# Reading the interface between a minibinder and M1-1041

The target, M1-1041 from Paenibacillus: MRKATLMKIKNAEAKLGRKLKKRSHVVMNLKKAIRVTQLGDGFARFTFAAVTIPPNSFRSTTINGNAYNLISGSWIFSGNQQGFLLDNYSAAEDRWFFTAWNPTGTTRTVSYAVIAKRKP

The 93-residue starting minibinder: QRYRDRTGLDESLILPAEEVKTELMLAAAAYFLAERLVPFEVEEVEAQPRPPDPNVNYFAFRSGDRSLHAQIEAEPAPGGTVRFVLRRLILVE

Backbone model:
Amino acid sequence: MRKATLMKIKNAEAKLGRKLKKRSHVVMNLKKAIRVTQLGDGFARFTFAAVTIPPNSFRSTTINGNAYNLISGSWIFSGNQQGFLLDNYSAAEDRWFFTAWNPTGTTRTVSYAVIAKRKP
Amino acid sequence: QRYRDRTGLDESLILPAEEVKTELMLAAAAYFLAERLVPFEVEEVEAQPRPPDPNVNYFAFRSGDRSLHAQIEAEPAPGGTVRFVLRRLILVE
């Protein structure tokens, strides 16, 4: 490692660190659902209140299933412009992660739902 | 509004470090993006951790309506070092 490169890294760390904002992630459990739809055979869909995403920003969300295993996740962005999921995956049998990206210049929302199966 | 998204990147940088802090990951991101960030005149930087993996972050570098987003991964390496990898780059104009 060259000394000049290390100095550039340290200078960048100090300068940009002063401009750094850390965004807390959103954590939900199934009790936070605004609607529960029973699907039969121990399956249910849990639907959550909209999560806001500032312009040109990411927002991550963890959903904890507790008494339910989480089978799938779905999403819908507000408005008629594109939005993206960077992450939509199962981190454990009872935990789901979403990371949404709002590439637009306006504040938008994303609404999540999960399909869940009651644990044995 | 126009954006470009590049994935599957693998440019890397190894730095001496005993622990991975968000500020060090930010400095690695700035190193990877140095030529792009100079004319950008960054006004704000946002970090979005990617739970449950503390070694992955998205950084957004913002100037006015423009932003440059980078996904950085950190992995331990021998000899008290950390390897930082640029994985994804998104430009919004």

The target site combined a helical region carrying Ile9 and Leu16 with a sheet displaying hydrophobic Phe58, Phe84, Leu86 and Trp101 alongside acidic Asp87. Every structure and binding outcome described here was computed, not measured.

## Mutant 1

If Leu15→Arg, Leu26→Lys and Pro51→Ala were made, binding was predicted to be far poorer than for the starting design. The leucines had covered target Ile9, Leu16 and Leu20, and the proline had met target His25 and Phe97. No reliable pose emerged, perhaps because charges had replaced hydrophobic packing.

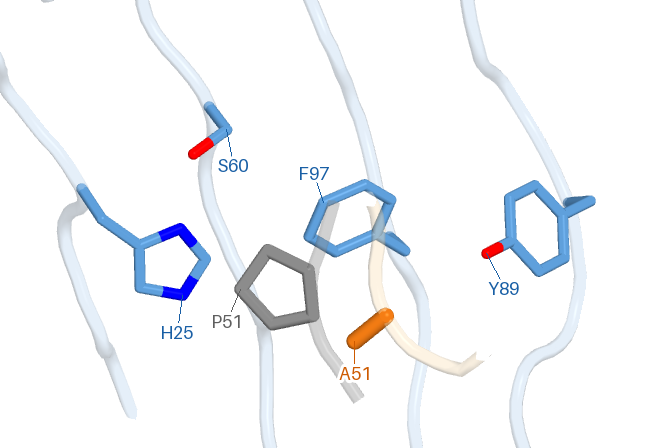
Pro51→Ala is shown with the old side chain gray, the new one orange, and target His25, Tyr89 and Phe97 blue. Here and below, any dashes link polar atoms that lie close in one sampled model; the description keeps to bonds found in a majority of the models.

## Mutant 2

When it came to Glu44→Asp and His69→Leu, predicted binding got far better, and this mutant became the current lead. Histidine had touched target Phe58; leucine also reached Leu86 and Trp101, plausibly suiting that hydrophobic patch. The shorter Asp44 gave up a salt bridge to target Lys21. Neither mutation was tested alone.

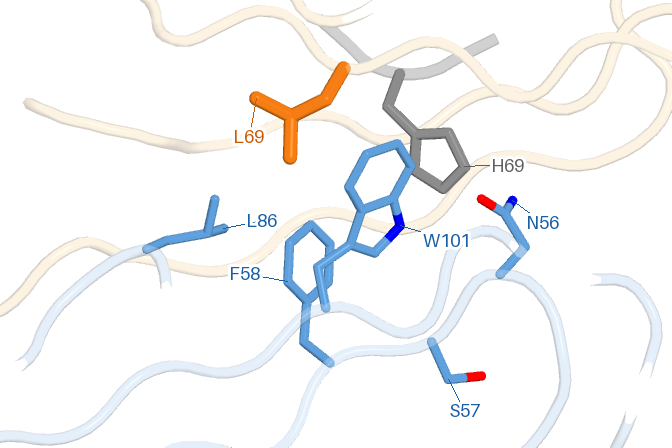
His69→Leu is shown beside target Phe58, Leu86 and Trp101.

## Mutant 3

Our model suggested that Phe32→Glu enhanced recognition of the target, and it was carried forward. Phenylalanine had lacked a consistent partner, whereas glutamate lay against target Lys8 and Ile9. An acid may have suited the nearby lysine, although the binder also shifted, altering other helical contacts.

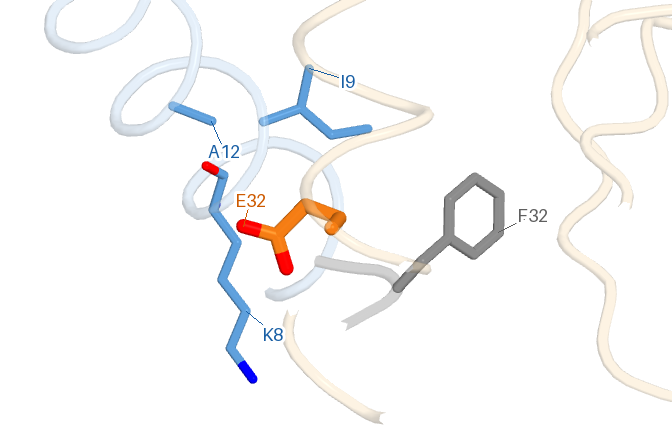
Phe32→Glu is shown near target Lys8, Ile9 and Ala12.

## Mutant 4

With Glu23→Ile, Phe59→Arg and Ile90→Leu in place, predicted engagement was far worse than for the current lead. Ile90 had rested on target Phe84 and Trp101, while the other two had only grazed the target. The mutant could not be placed reliably; replacing Phe59 with a charge may have disturbed the binder's own packing.

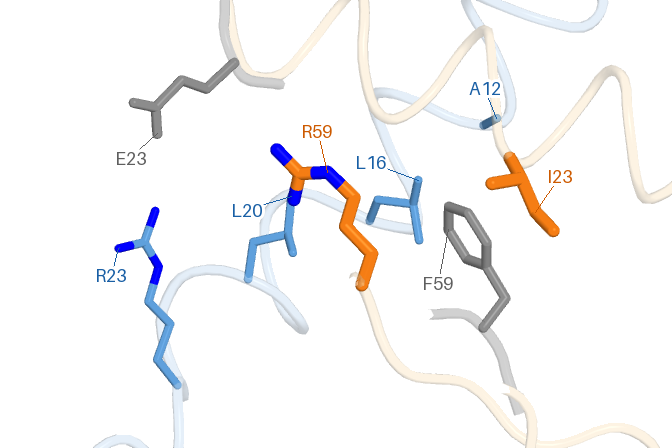
Phe59→Arg and Glu23→Ile are overlaid on the earlier pose, near target Leu16, Leu20 and Arg23.

## Mutant 5

Compared with the current lead, the binder carrying Tyr31→Asp, Val45→Asp and Ala47→Leu showed a large loss of predicted affinity. Tyr31 had covered target Ala12 and Leu16, Val45's backbone had hydrogen-bonded to target Lys19, and Ala47 had made only glancing contacts. No dependable pose remained, possibly because acids were costly to bury there.

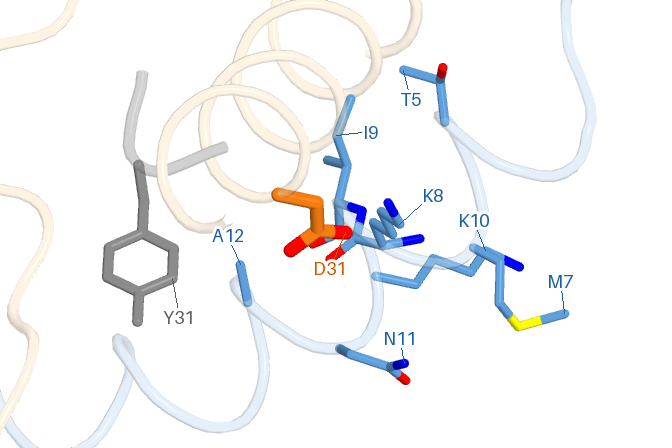
Tyr31→Asp is overlaid on the earlier pose, near target Lys8, Ile9 and Ala12.

## Mutant 6

If Tyr31→Phe, Glu46→Ala and Pro52→Gly were made, binding was expected to be better, and all three joined the current lead. In a shifted pose, the ring at position 31, now without its hydroxyl, moved from target Ala12 and Leu16 to Thr5 and Ile9. Ala46 stayed against target Asn56 and Phe58 but lacked glutamate's salt bridge to Lys19. Position 52 remained peripheral. Individual contributions could not be separated.

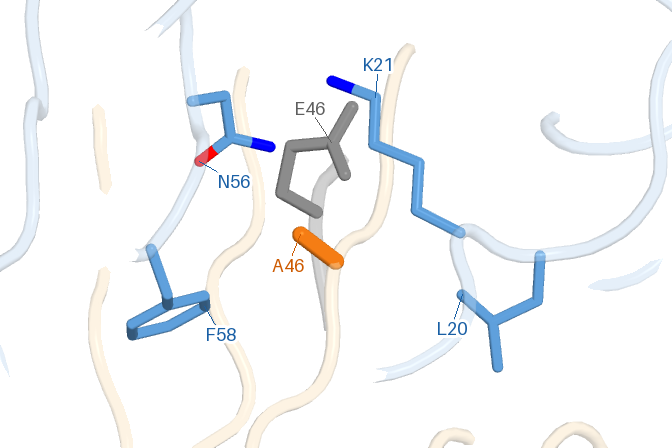
Glu46→Ala is shown near target Asn56 and Phe58, with the old binder overlaid on the new pose.

## Mutant 7

As for Leu24→Tyr, Ala47→Trp and Ile90→Trp, predicted binding got worse. Position 24 left target Leu6, Ile9 and Lys10 for the stretch from Glu13 to Leu20. Trp47 reached target Leu16, Leu20 and Arg23, while Trp90 traded target Trp101 for Leu86. The added bulk may have forced the accompanying shift in pose.

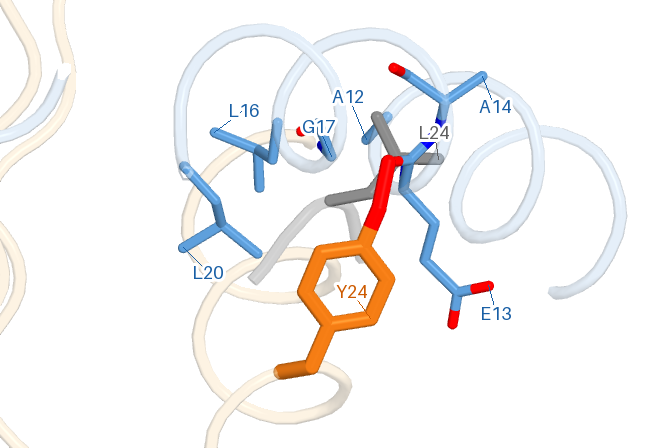
Leu24→Tyr is shown near target Glu13, Gly17 and Leu20, with the old binder overlaid on the new pose.

## Mutant 8

Our model suggested that Leu24→Asn left recognition about the same, and it was not kept. Asparagine met target Glu13 and Gly17 instead of Leu6, Ile9 and Lys10. Binder Leu13 and Leu15 picked up target Ile9, perhaps compensating.

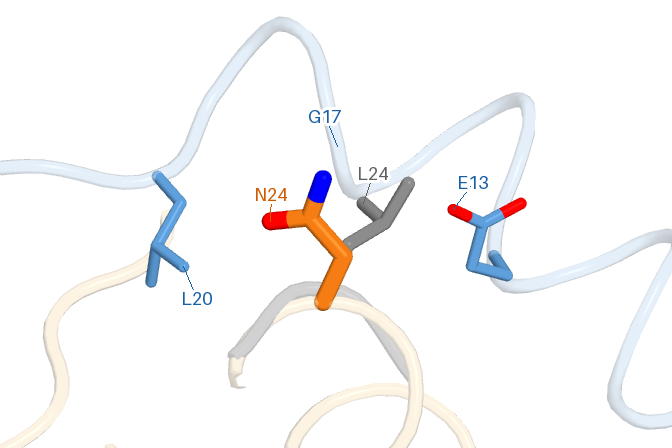
Leu24→Asn is shown near target Glu13 and Gly17, with the old binder overlaid on the new pose.

## Mutant 9

With Glu23→Ile, Met25→Phe and Ala46→Tyr in place, modelled engagement was far worse than for the current lead. Position 23 loosened against target Leu20, but Phe25 gained target Ile9 and Glu13, and Tyr46 added target Lys21, Arg23 and Ser57. These contacts did not readily explain the loss.

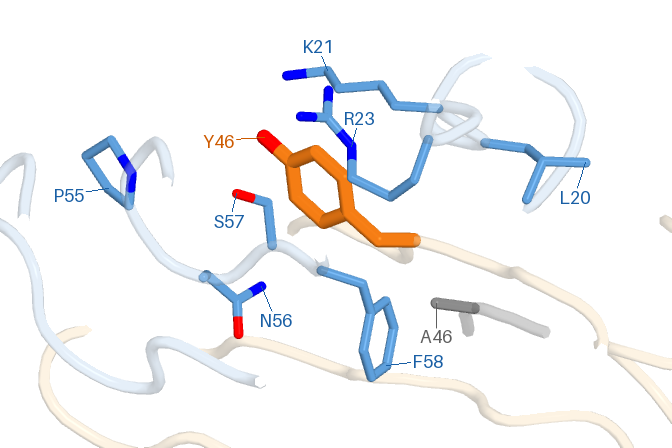
Ala46→Tyr is shown among target Lys21, Arg23, Asn56 and Phe58.

## Mutant 10

Relative to the current lead, the binder carrying Tyr58→Val, Arg62→Leu and Ser67→Leu showed a large drop in computed affinity. Binder Tyr58 had lain across the target sheet and hydrogen-bonded to its Asp87, while Arg62 and Ser67 had bonded to the backbone of target Pro103. The new side chains could not supply those bonds, which may explain why no convincing pose formed.

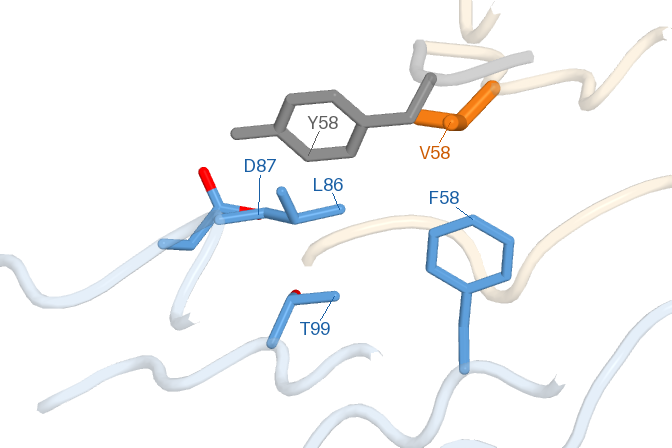
Tyr58→Val is shown beside target Phe58, Leu86, Asp87 and Thr99.

## Mutant 11

If Leu24→Phe and Ala47→Pro were made, binding was expected to be comparable, so the current lead stood. Phe24 moved from the target's Ile9 region to Glu13, Gly17 and Leu20. Pro47 lay along the target loop from Leu20 to Arg23, which alanine had merely brushed. Packing lost elsewhere may have offset this.

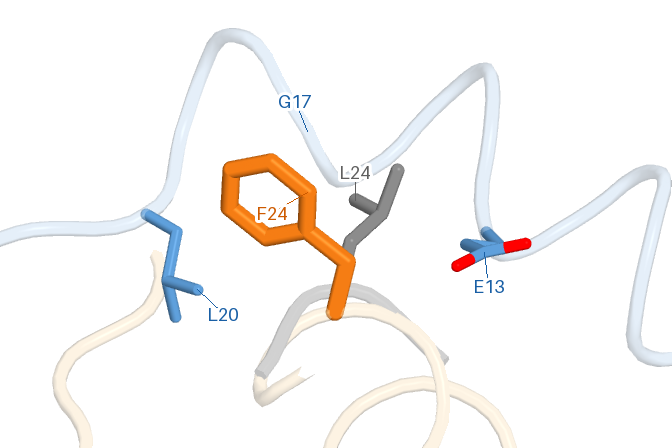
Leu24→Phe is shown near target Glu13, Gly17 and Leu20, with the old binder overlaid on the new pose.

## Mutant 12

When it came to Arg50→Ile, predicted binding got worse. Arginine had formed a salt bridge with target Asp87, which the shorter, uncharged isoleucine scarcely reached. Because this mutation came alone, it offered fairly direct evidence that the charge pair mattered.

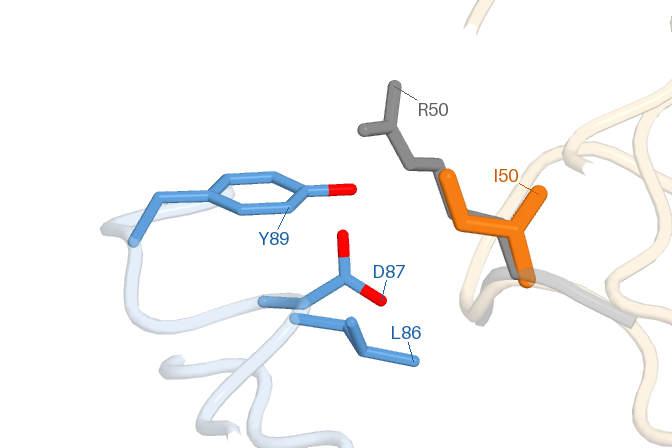
Arg50→Ile is shown near target Leu86, Asp87 and Tyr89.

## Mutant 13

Our model suggested that Gln1→Asn, Ala46→Gly and Arg62→Lys greatly hindered recognition. Asn1 lost glutamine's hydrogen bond to the backbone of target Gln82, and Gly46 only skimmed target Phe58. Lys62 retained target Asn56 but lost Thr104 and the Pro103 hydrogen bond. The pose shifted too, suggesting that these conservative changes together sacrificed useful reach.

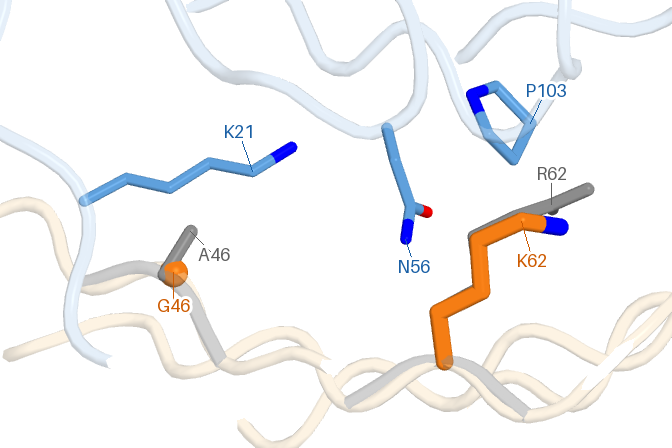
Arg62→Lys and Ala46→Gly are shown near target Lys21, Asn56 and Pro103, with the old binder overlaid on the new pose.

## Mutant 14

With Pro49→Asp in place, the target was predicted to be engaged about as well as by the current lead, which was retained. Packing against target Arg23 became a salt bridge, whose benefit may have been cancelled by the cost of stripping water from the charges.

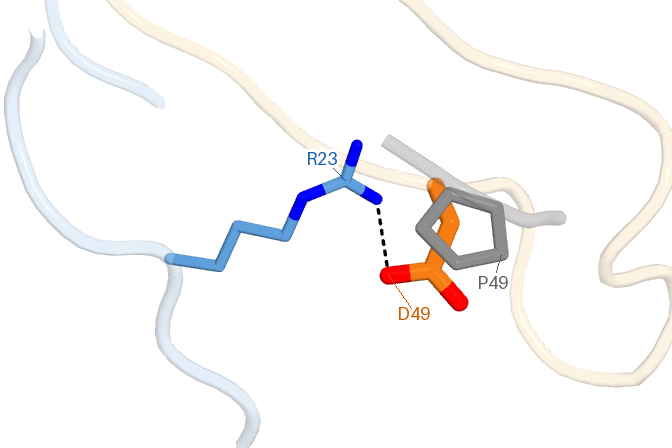
Pro49→Asp is shown beside target Arg23.

## Mutant 15

Compared with the current lead, the binder carrying Glu23→Arg, Ala29→Asp and Tyr58→Trp showed a loss of predicted affinity. As the pose shifted, positions 23 and 29 lost touch with target Leu20 and Met1, respectively. Tryptophan preserved tyrosine's packing but not its hydrogen bond to target Asp87, a possible contributor.

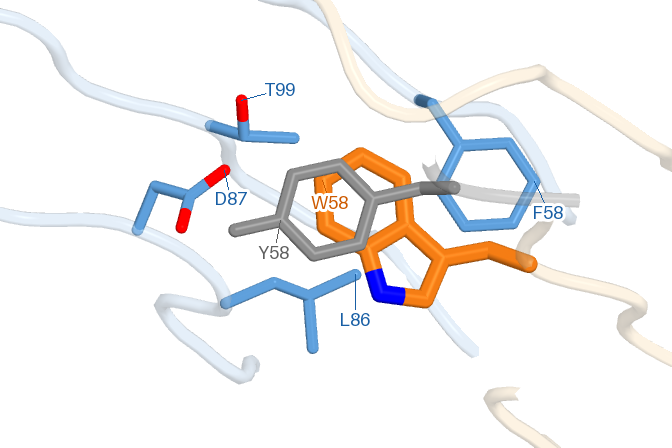
Tyr58→Trp is shown beside target Phe58, Leu86, Asp87 and Thr99.

## Mutant 16

If Ala29→Val, Arg62→Leu and Ser67→Ile were made, binding was expected to be far poorer. Position 29 still only brushed target Met1. Leu62 kept target Asn56, and Ile67 kept target Trp101 and Pro103, but neither hydrogen-bonded to that proline's backbone. Hydrophobic contact apparently could not replace those bonds.

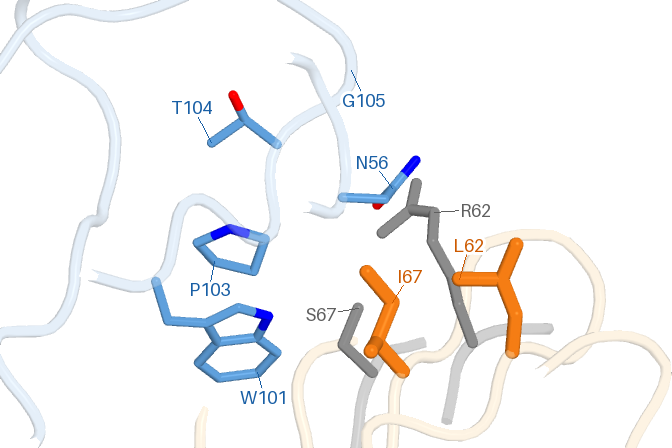
Ser67→Ile and Arg62→Leu are shown near target Asn56, Trp101 and Pro103.

## The overall picture

The best design was mutant 6: QRYRDRTGLDESLILPAEEVKTELMLAAAAFELAERLVPFEVEDVAAQPRPGDPNVNYFAFRSGDRSLLAQIEAEPAPGGTVRFVLRRLILVE

It carried Tyr31→Phe, Phe32→Glu, Glu44→Asp, Glu46→Ala, Pro52→Gly and His69→Leu. Its interface was confidently modelled, and it was predicted to bind far better than the starting design.

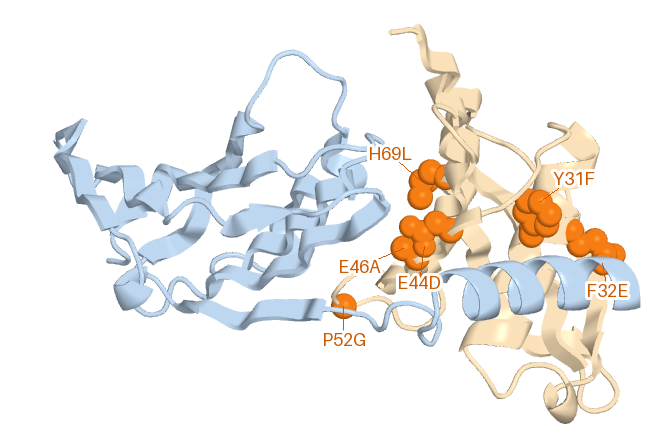
The final complex is shown with the target pale blue, the binder pale orange and side chains differing from the start as orange spheres.

Against the target's hydrophobic sheet, the predictions favored binder Leu69 and Ile90, with a small alanine at 46. Around that patch they favored specific polar partners: Arg50 and Tyr58 for target Asp87, and Arg62 and Ser67 for the backbone of target Pro103. Facing the target's helical region, they favored binder Phe31 and Glu32, while positions 24 and 49 tolerated quite different side chains.

Of the favored residues, only Glu32 and Arg50 were isolated by single mutations; the rest were inferred from combinations. With that caution, the predictions favored avoiding charges in place of hydrophobic contacts, several bulky additions at once, and the removal of hydrogen-bond donors facing target Asp87 and Pro103.